The target is a DNA-binding MarR family transcriptional regulator from Actinomycetes.

Target sequence: MTTRAKAEERSVTGLDDRGGSPLRARTAYRLIKVGELMMRIAETALAPLGIRPRHFNVLATLAADATLSQQEVSRTLGIDPNVMVGLIDDLEKLGLARRERNPEDRRRHVIVLTDAGQDLLREGYRRVAKAEAQIFAPLSEAERATLDSATETLLGGYEGQPLC

Starting minibinder sequence: SKLYQIRQIIRIYTEATTKVSKAIIRRAIFRIKSGESEEKVKEQARKRIERVVKEDIERAIEEIKAVL

Co-folded model of the target and the binder:
């Protein structure tokens, strides 16, 4: 398992011009390549649902906090407010989210995750997790635990920076 | 290999179910604080969570059967 998986992984990353390059020996380079892979699988997994990873991240943010304004979602995700307008417009057109007036300040809006948005988010979680599980399958339980811990530690050093 | 696949199916479904159930509850709390009837909101949330749980159990069992 491990030897075959490593050979396959190197074959995929070895499509570059420099088979055997010192870059492949560097953990940081391999992390970049795995990250690119994870982004591609997220795009592929979510495409049948009619959304992209940024839409999915907005839905996930709304699921985690039912009280957010559009501006607060923008700050949470670190996305330009003008881009966020477009993302929320897309989600409203799809019936996955809607703007409601804040009952305590009617000049403000709260972004509400609809029932359809909850259902799509549930399917999106499953699709992405399933694709990730296939990619992580060559790792032992111990290797997966180490990866989880190490990445959490590394990201803890970048306080306040959203990953999406 | 089969054991790993089954564990992943169980994990994937339970995590998705939990995340959405939490979202349903968070929205219910917001609606109650916004003045909607507590009894009505709780009943709607209960029905939604029951449906989500039932669907996810059925799907997970079907996927596990396909691995066996």
């Amino acid at each position: 398992m491990t030897t075959r998986a490593k050979a396959e992984e190197r074959s995929v990353t070895g499509l570059d011009d420099r088979g055997g390059s010192p870059l492949r020996a560097r953990t940081a380079y391999r992390l970049i390549k795995v990250g690119e892979l994870m982004m591609r699988i997220a795009e592929t997994a979510l495409a049948p649902l009619g959304i992209r990873p940024r839409h999915f991240n907005v839905l996930a943010t709304l699921a985690a906090d039912a009280t957010l304004s559009q501006q607060e979602v923008s700050r949470t995700l670190g996305i330009d407010p003008n881009v966020m307008v477009g993302l929320i417009d897309d989600l409203e057109k799809l019936g996955l989210a809607r703007r409601e007036r804040n009952p305590e300040d009617r000049r403000r809006h709260v972004i509400v995750l609809t029932d359809a948005g909850q259902d799509l988010l549930r399917e999106g979680y499953r699709r992405v997790a399933k694709a990730e599980a296939q990619i992580f399958a060559p790792l032992s339980e111990a290797e997966r635990a180490t990866l989880d811990s190490a990445t959490e530690t590394l990201l803890g050093g970048y306080e306040g920076q959203p990953l999406c | 290999s089969k054991l790993y696949q089954i564990r992943q199916i169980i994990r994937i479904y339970t995590e998705a179910t939990t995340k959405v159930s939490k979202a349903i509850i968070r929205r219910a709390i917001f609606r109650i604080k916004s003045g909607e009837s507590e009894e009505k909101v709780k009943e709607q949330a209960r029905k939604r969570i029951e449906r989500v749980v039932k669907e996810d159990i059925e799907r997970a069992i079907e996927e596990i059967k396909a691995v066996l």

The structures and outcomes below are all computer predictions, and none has been checked in the lab.

## Variant 1: I12S

Changing I to S at position 12, in the binder's first helix, reduced predicted binding. I12 had rested against the target's R126, A129 and K130, whereas serine only grazed R126 and A129. The long arginine and lysine side chains offer greasy stems, which a small polar residue probably covers poorly.

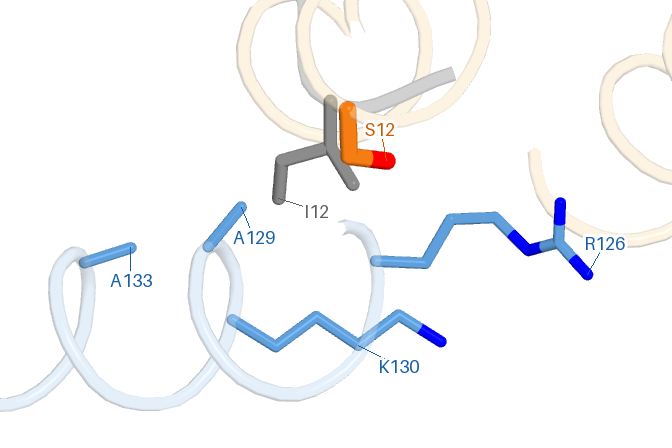
I12S beside the target's R126, A129, K130 and A133, with the old side chain gray, the new one orange and target residues blue. Here and below, any dashes link polar atoms that lie close in one sampled model; the description keeps to bonds found in a majority of the models.

## Variant 2: R48N

With R to N at position 48, in the second helix, predicted affinity was lower. Arginine had leaned on the target's D115 and formed a salt bridge with it. Asparagine hydrogen-bonded to the target's Q118 instead, and the binder's A16 gained contact with the target's Y125, but these apparently did not make up for the lost charge pair.

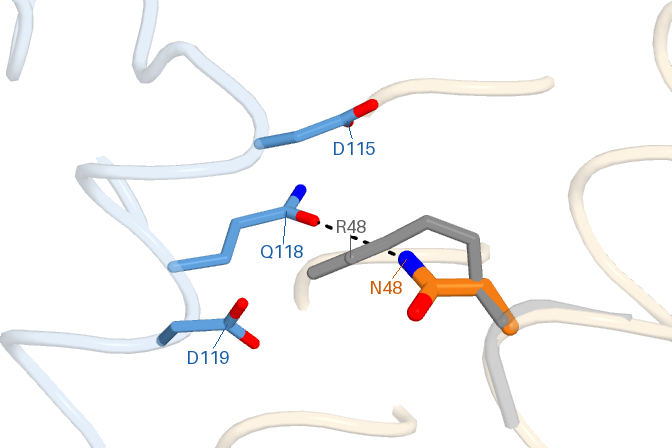
R48N with the target's D115, Q118 and D119.

## Variant 3: I24L

Substituting I to L at position 24, in the first helix, made the design far less likely to bind, by the model. I24 had only brushed the target's Q118, yet with leucine the binder could not be placed reliably. So faint a contact does not explain the loss.

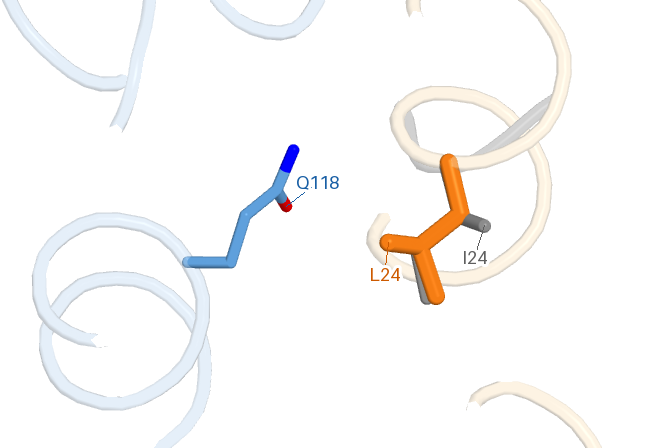
I24L near the target's Q118.

## Variant 4: F30R

Predicted binding was greatly reduced by F to R at position 30, late in the first helix. The phenylalanine ring had sat against the target's T67 and V110, and the variant had no dependable bound structure. A flexible, charged side chain is probably a poor replacement for a flat hydrophobic ring here.

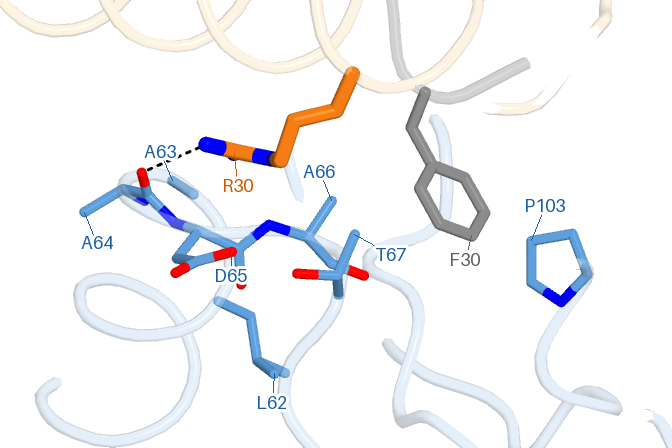
F30R with the target's L62 through T67 and P103.

## Variant 5: R7I and R48K

Together, R to I at position 7 and R to K at position 48 left predicted binding about the same. Near the start of the first helix, I7 gave up arginine's salt bridge to the target's E141 and found no lasting partner. K48 kept the bridge to the target's D115. This suggests that the E141 pairing is dispensable and that lysine can serve at 48, though neither substitution was tried alone. Neither was kept.

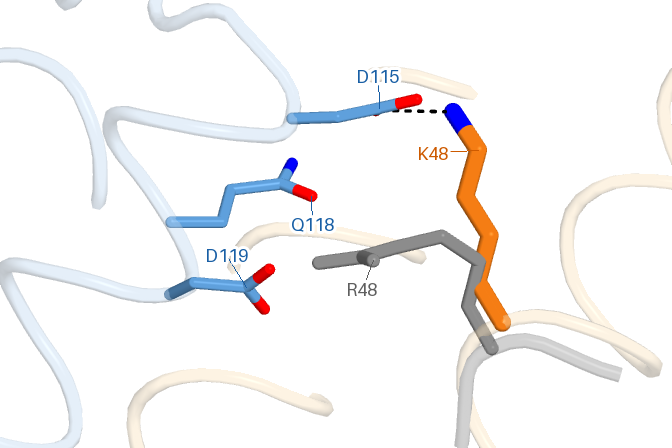
R48K with the target's D115, Q118 and D119.

## Variant 6: R48L

After R to L at position 48, predicted affinity was much lower. Leucine cannot reproduce arginine's salt bridge to the target's D115, and the model found no convincing way to dock the variant. Hydrophobic bulk seems to be no substitute for charge beside this aspartate.

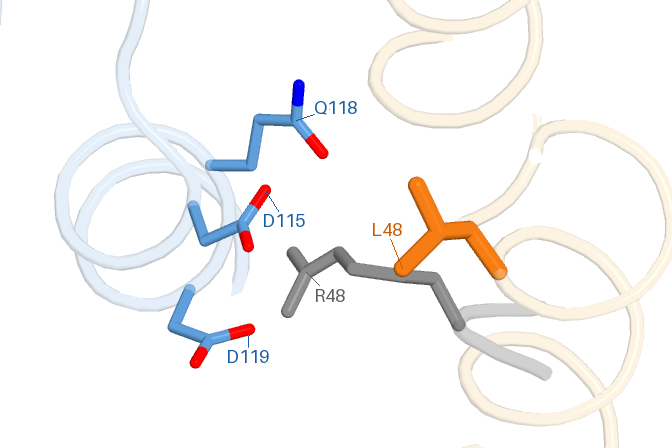
R48L facing the target's D115, Q118 and D119.

## Variant 7: R48V

The substitution R to V at position 48 sharply reduced predicted binding and left the binder's placement uncertain. Valine is short and nonpolar, with no way to pair with the target's D115. Asparagine had also lacked charge but cost less, perhaps because it could still hydrogen-bond to this polar surface.

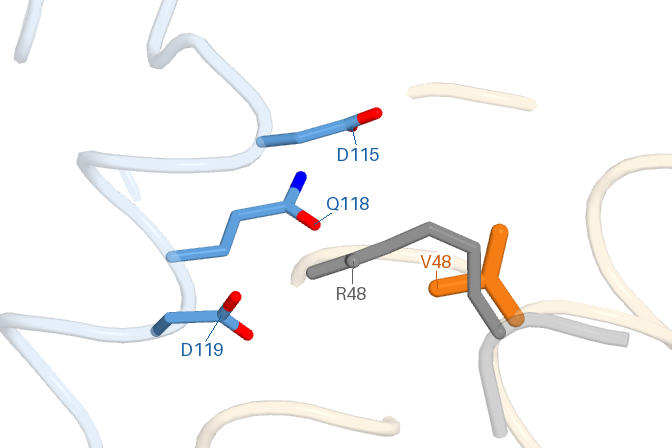
R48V alongside the target's D115, Q118 and D119.

## Variant 8: V20I

With V to I at position 20, midway along the first helix, predicted affinity was higher. Valine had contacted the target's R122 and Y125. Isoleucine kept both and also reached Q118 and L121, so its extra carbon likely filled spare room against this target helix. The variant became the baseline.

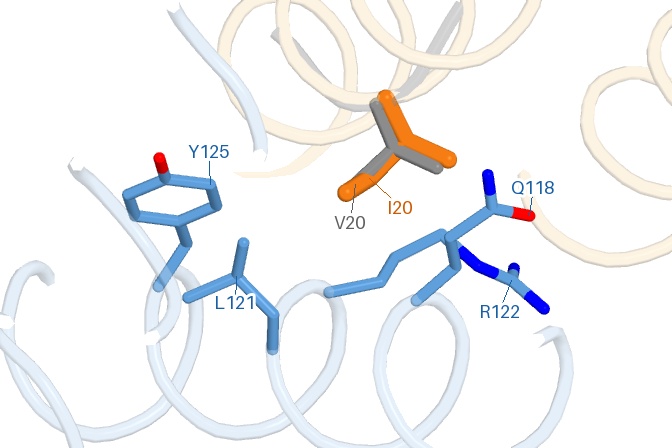
V20I among the target's Q118, L121, R122 and Y125.

## Variant 9: I24T and R59E

Combining I to T at position 24 with R to E at position 59 reduced predicted binding relative to the new baseline. T24 turned a glancing contact with the target's Q118 into a hydrogen bond. In the second helix, R59 had paired with the target's E123 while lying near the like-charged R126, and E59 paired with R126 instead. Both new contacts look reasonable, so they do not explain the decline, and neither substitution can be singled out.

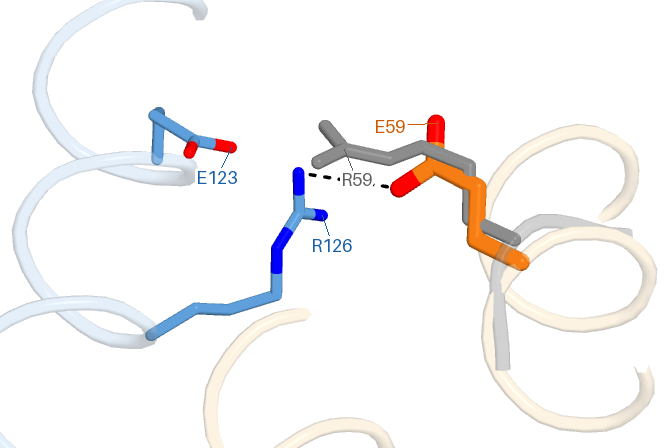
R59E with the target's E123 and R126.

## Variant 10: I24L

On the baseline containing I20, I to L at position 24 made binding far less likely, by the model. L24 pressed more fully against the target's Q118 than isoleucine had, and the binder's R48 gained a hydrogen bond to the backbone of the target's D115. However, the binder's I20 lost touch with Q118. That alone cannot account for leucine's cost, which also appeared with V20. Isoleucine's shape may matter for the binder's own packing.

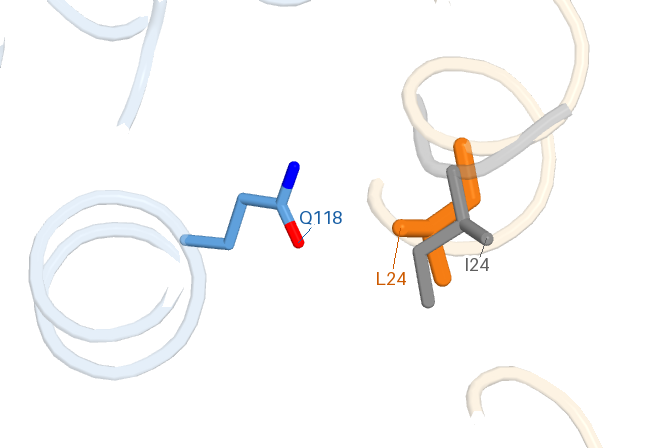
I24L next to the target's Q118.

## Variant 11: A23L and R26L

Predicted affinity was far lower with A to L at position 23 and R to L at position 26, both in the first helix. A23 had nestled against the target's A63, while R26 lay against the target's A64 and hydrogen-bonded to the backbone of both alanines. No trustworthy complex emerged. Crowding at 23, lost hydrogen bonds at 26, or both could be responsible.

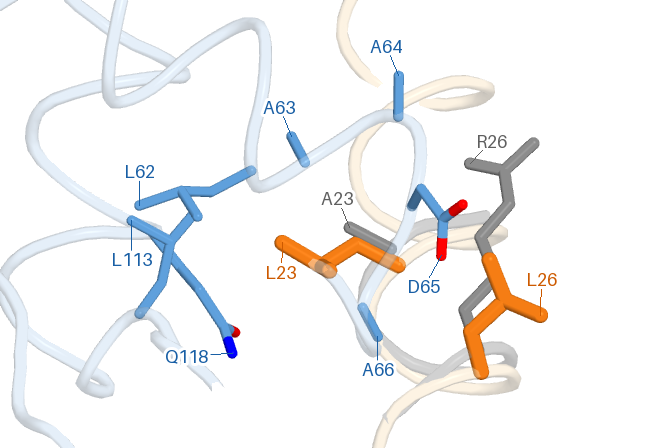
A23L and R26L with the target's L62 through A66, L113 and Q118.

## Variant 12: F30L and D56E

Pairing F to L at position 30 with D to E at position 56 greatly reduced predicted binding. In the baseline, F30 touched the target's T67, P103 and V110, and D56, in the second helix, formed salt bridges with the target's R122 and R126. The model could not settle on a bound arrangement for the variant. Losing the ring would fit the F30R result, but the longer acid at 56 may also have hurt.

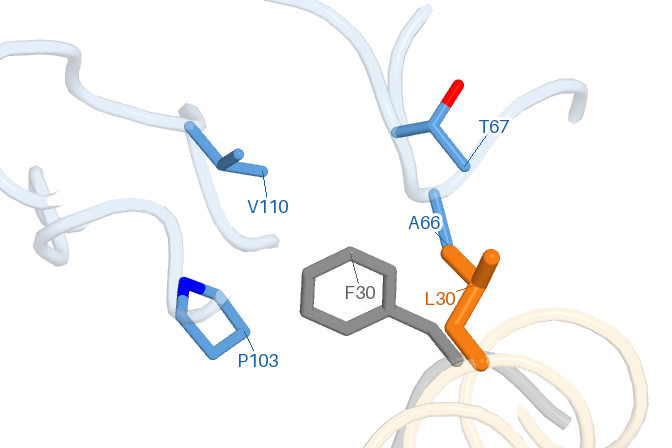
F30L, with the variant laid onto the earlier design's pose, near the target's A66, T67, P103 and V110.

## Variant 13: S34N and V52I

Making S to N at position 34 together with V to I at position 52 improved predicted binding. N34, at the end of the first helix, touched the target's P103 as serine had. I52, in the second helix, met the target's R122 as valine had, and the binder's F30 lost its P103 contact. Slightly larger side chains may fit more snugly, but the contacts show no clear cause or which substitution helped. Both joined I20 in the baseline.

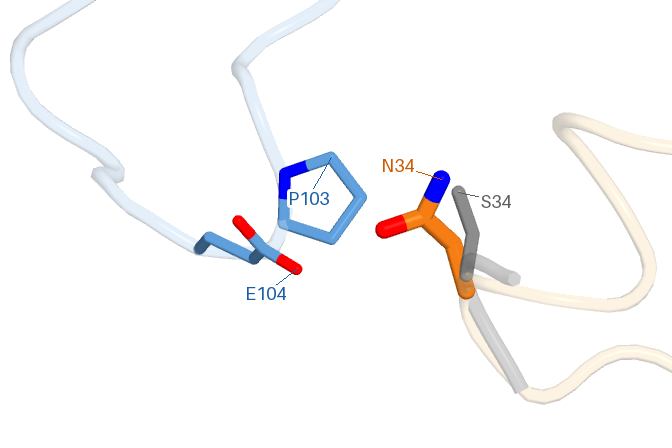
S34N beside the target's P103 and E104.

## Variant 14: Q8M

Predicted binding was essentially unchanged by Q to M at position 8, early in the first helix. Methionine settled against the target's A133, which glutamine only skimmed in the baseline, and the binder's Y4 gained contact with the target's E141. Extra contact at this end of the interface seemed to count for little, and Q8 stayed.

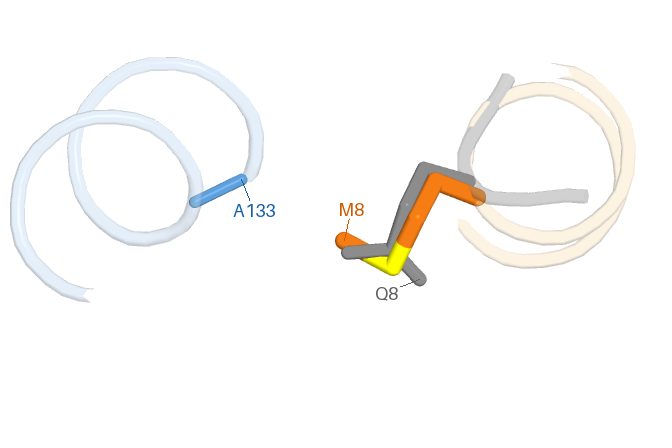
Q8M with the target's A133.

## Variant 15: N34R

With N to R at position 34, the design was about as likely to bind as the baseline, by the model. Arginine kept the contact with the target's P103, adding a salt bridge to E100 and a hydrogen bond to the R101 backbone. The binder's Y4 and Q8 also regained contacts around the target's A133. The cost of desolvating and ordering a long charged side chain may have offset these gains. N34 was retained.

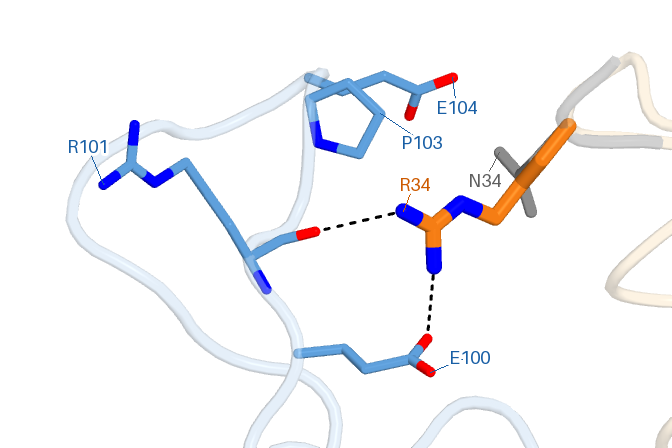
N34R with the target's E100, R101, P103 and E104.

## Variant 16: R48L

Applied to the current baseline, R to L at position 48 left predicted affinity far lower. R48 by now formed salt bridges with the target's D115 and D119 and a hydrogen bond with Q118. Leucine made only faint contact with D115 and Q118, supporting the inference that this patch needs a polar, preferably positive, partner.

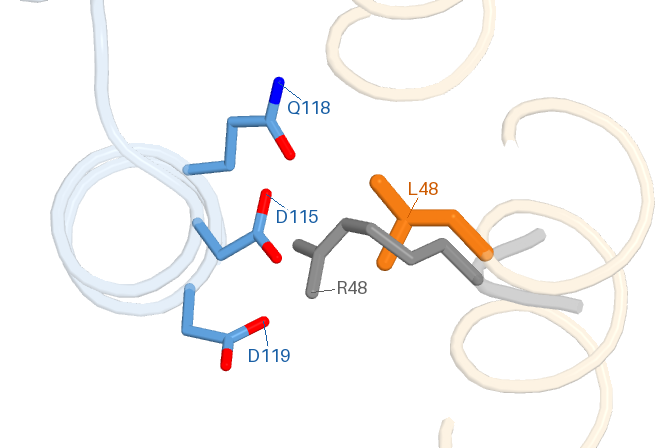
R48L near the target's D115, Q118 and D119.

## Variant 17: K19M

Changing K to M at position 19, in the first helix, improved predicted binding. Lysine had lain against the target's Y125, and methionine reached L121 as well. A similarly long but uncharged side chain plausibly suits this hydrophobic pair better. The binder's Y4 also recovered its hydrogen bond to the target's A133 backbone and its contact with A137, while the binder's Q8 closed up against A133. The substitution was kept.

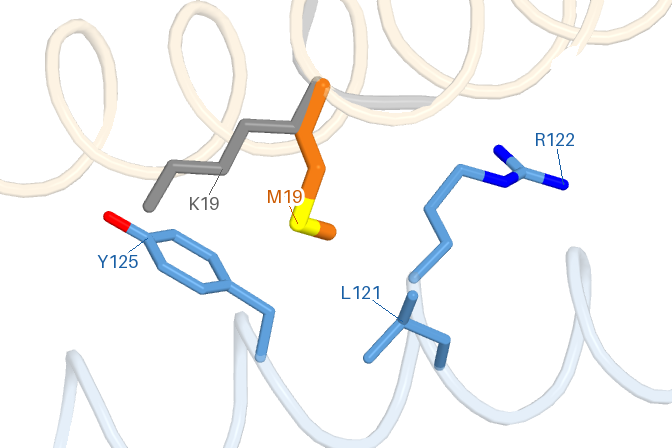
K19M with the target's L121, R122 and Y125.

## What this target wants

The best design carried K19M, V20I, S34N and V52I. Its modelled interface was confident, and it was predicted to be far more likely to bind than the starting design.

Final sequence: SKLYQIRQIIRIYTEATTMISKAIIRRAIFRIKNGESEEKVKEQARKRIERIVKEDIERAIEEIKAVL

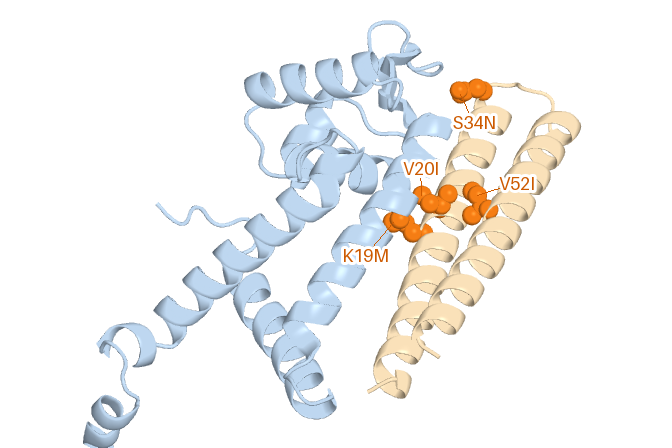
The whole final complex, with the target pale blue, the binder pale orange and side chains that differ from the start shown as orange spheres.

The predictions favor hydrophobic side chains along the binder's first helix: isoleucine at 12 against the target's R126, A129 and K130, methionine at 19 and isoleucine at 20 around the target's L121, and phenylalanine at 30 against the target's T67, P103 and V110. On the second helix, they favor a positive residue at 48 facing the target's D115 and D119.

The best design also kept A23 and R26 against the target's A63 and A64, D56 between the target's R122 and R126, and R59 beside the target's E123. These positions were changed only in pairs, so their individual worth is uncertain, as is that of I52. The pairing of N34 with I52 was favored as a unit.

The predictions argue against serine at 12, leucine at 24, replacing the ring at 30, and uncharged residues at 48, especially hydrophobic ones. Added contacts at 8 and 34 brought no predicted gain, while better hydrophobic coverage around the target's L121 accompanied improvement at both 19 and 20.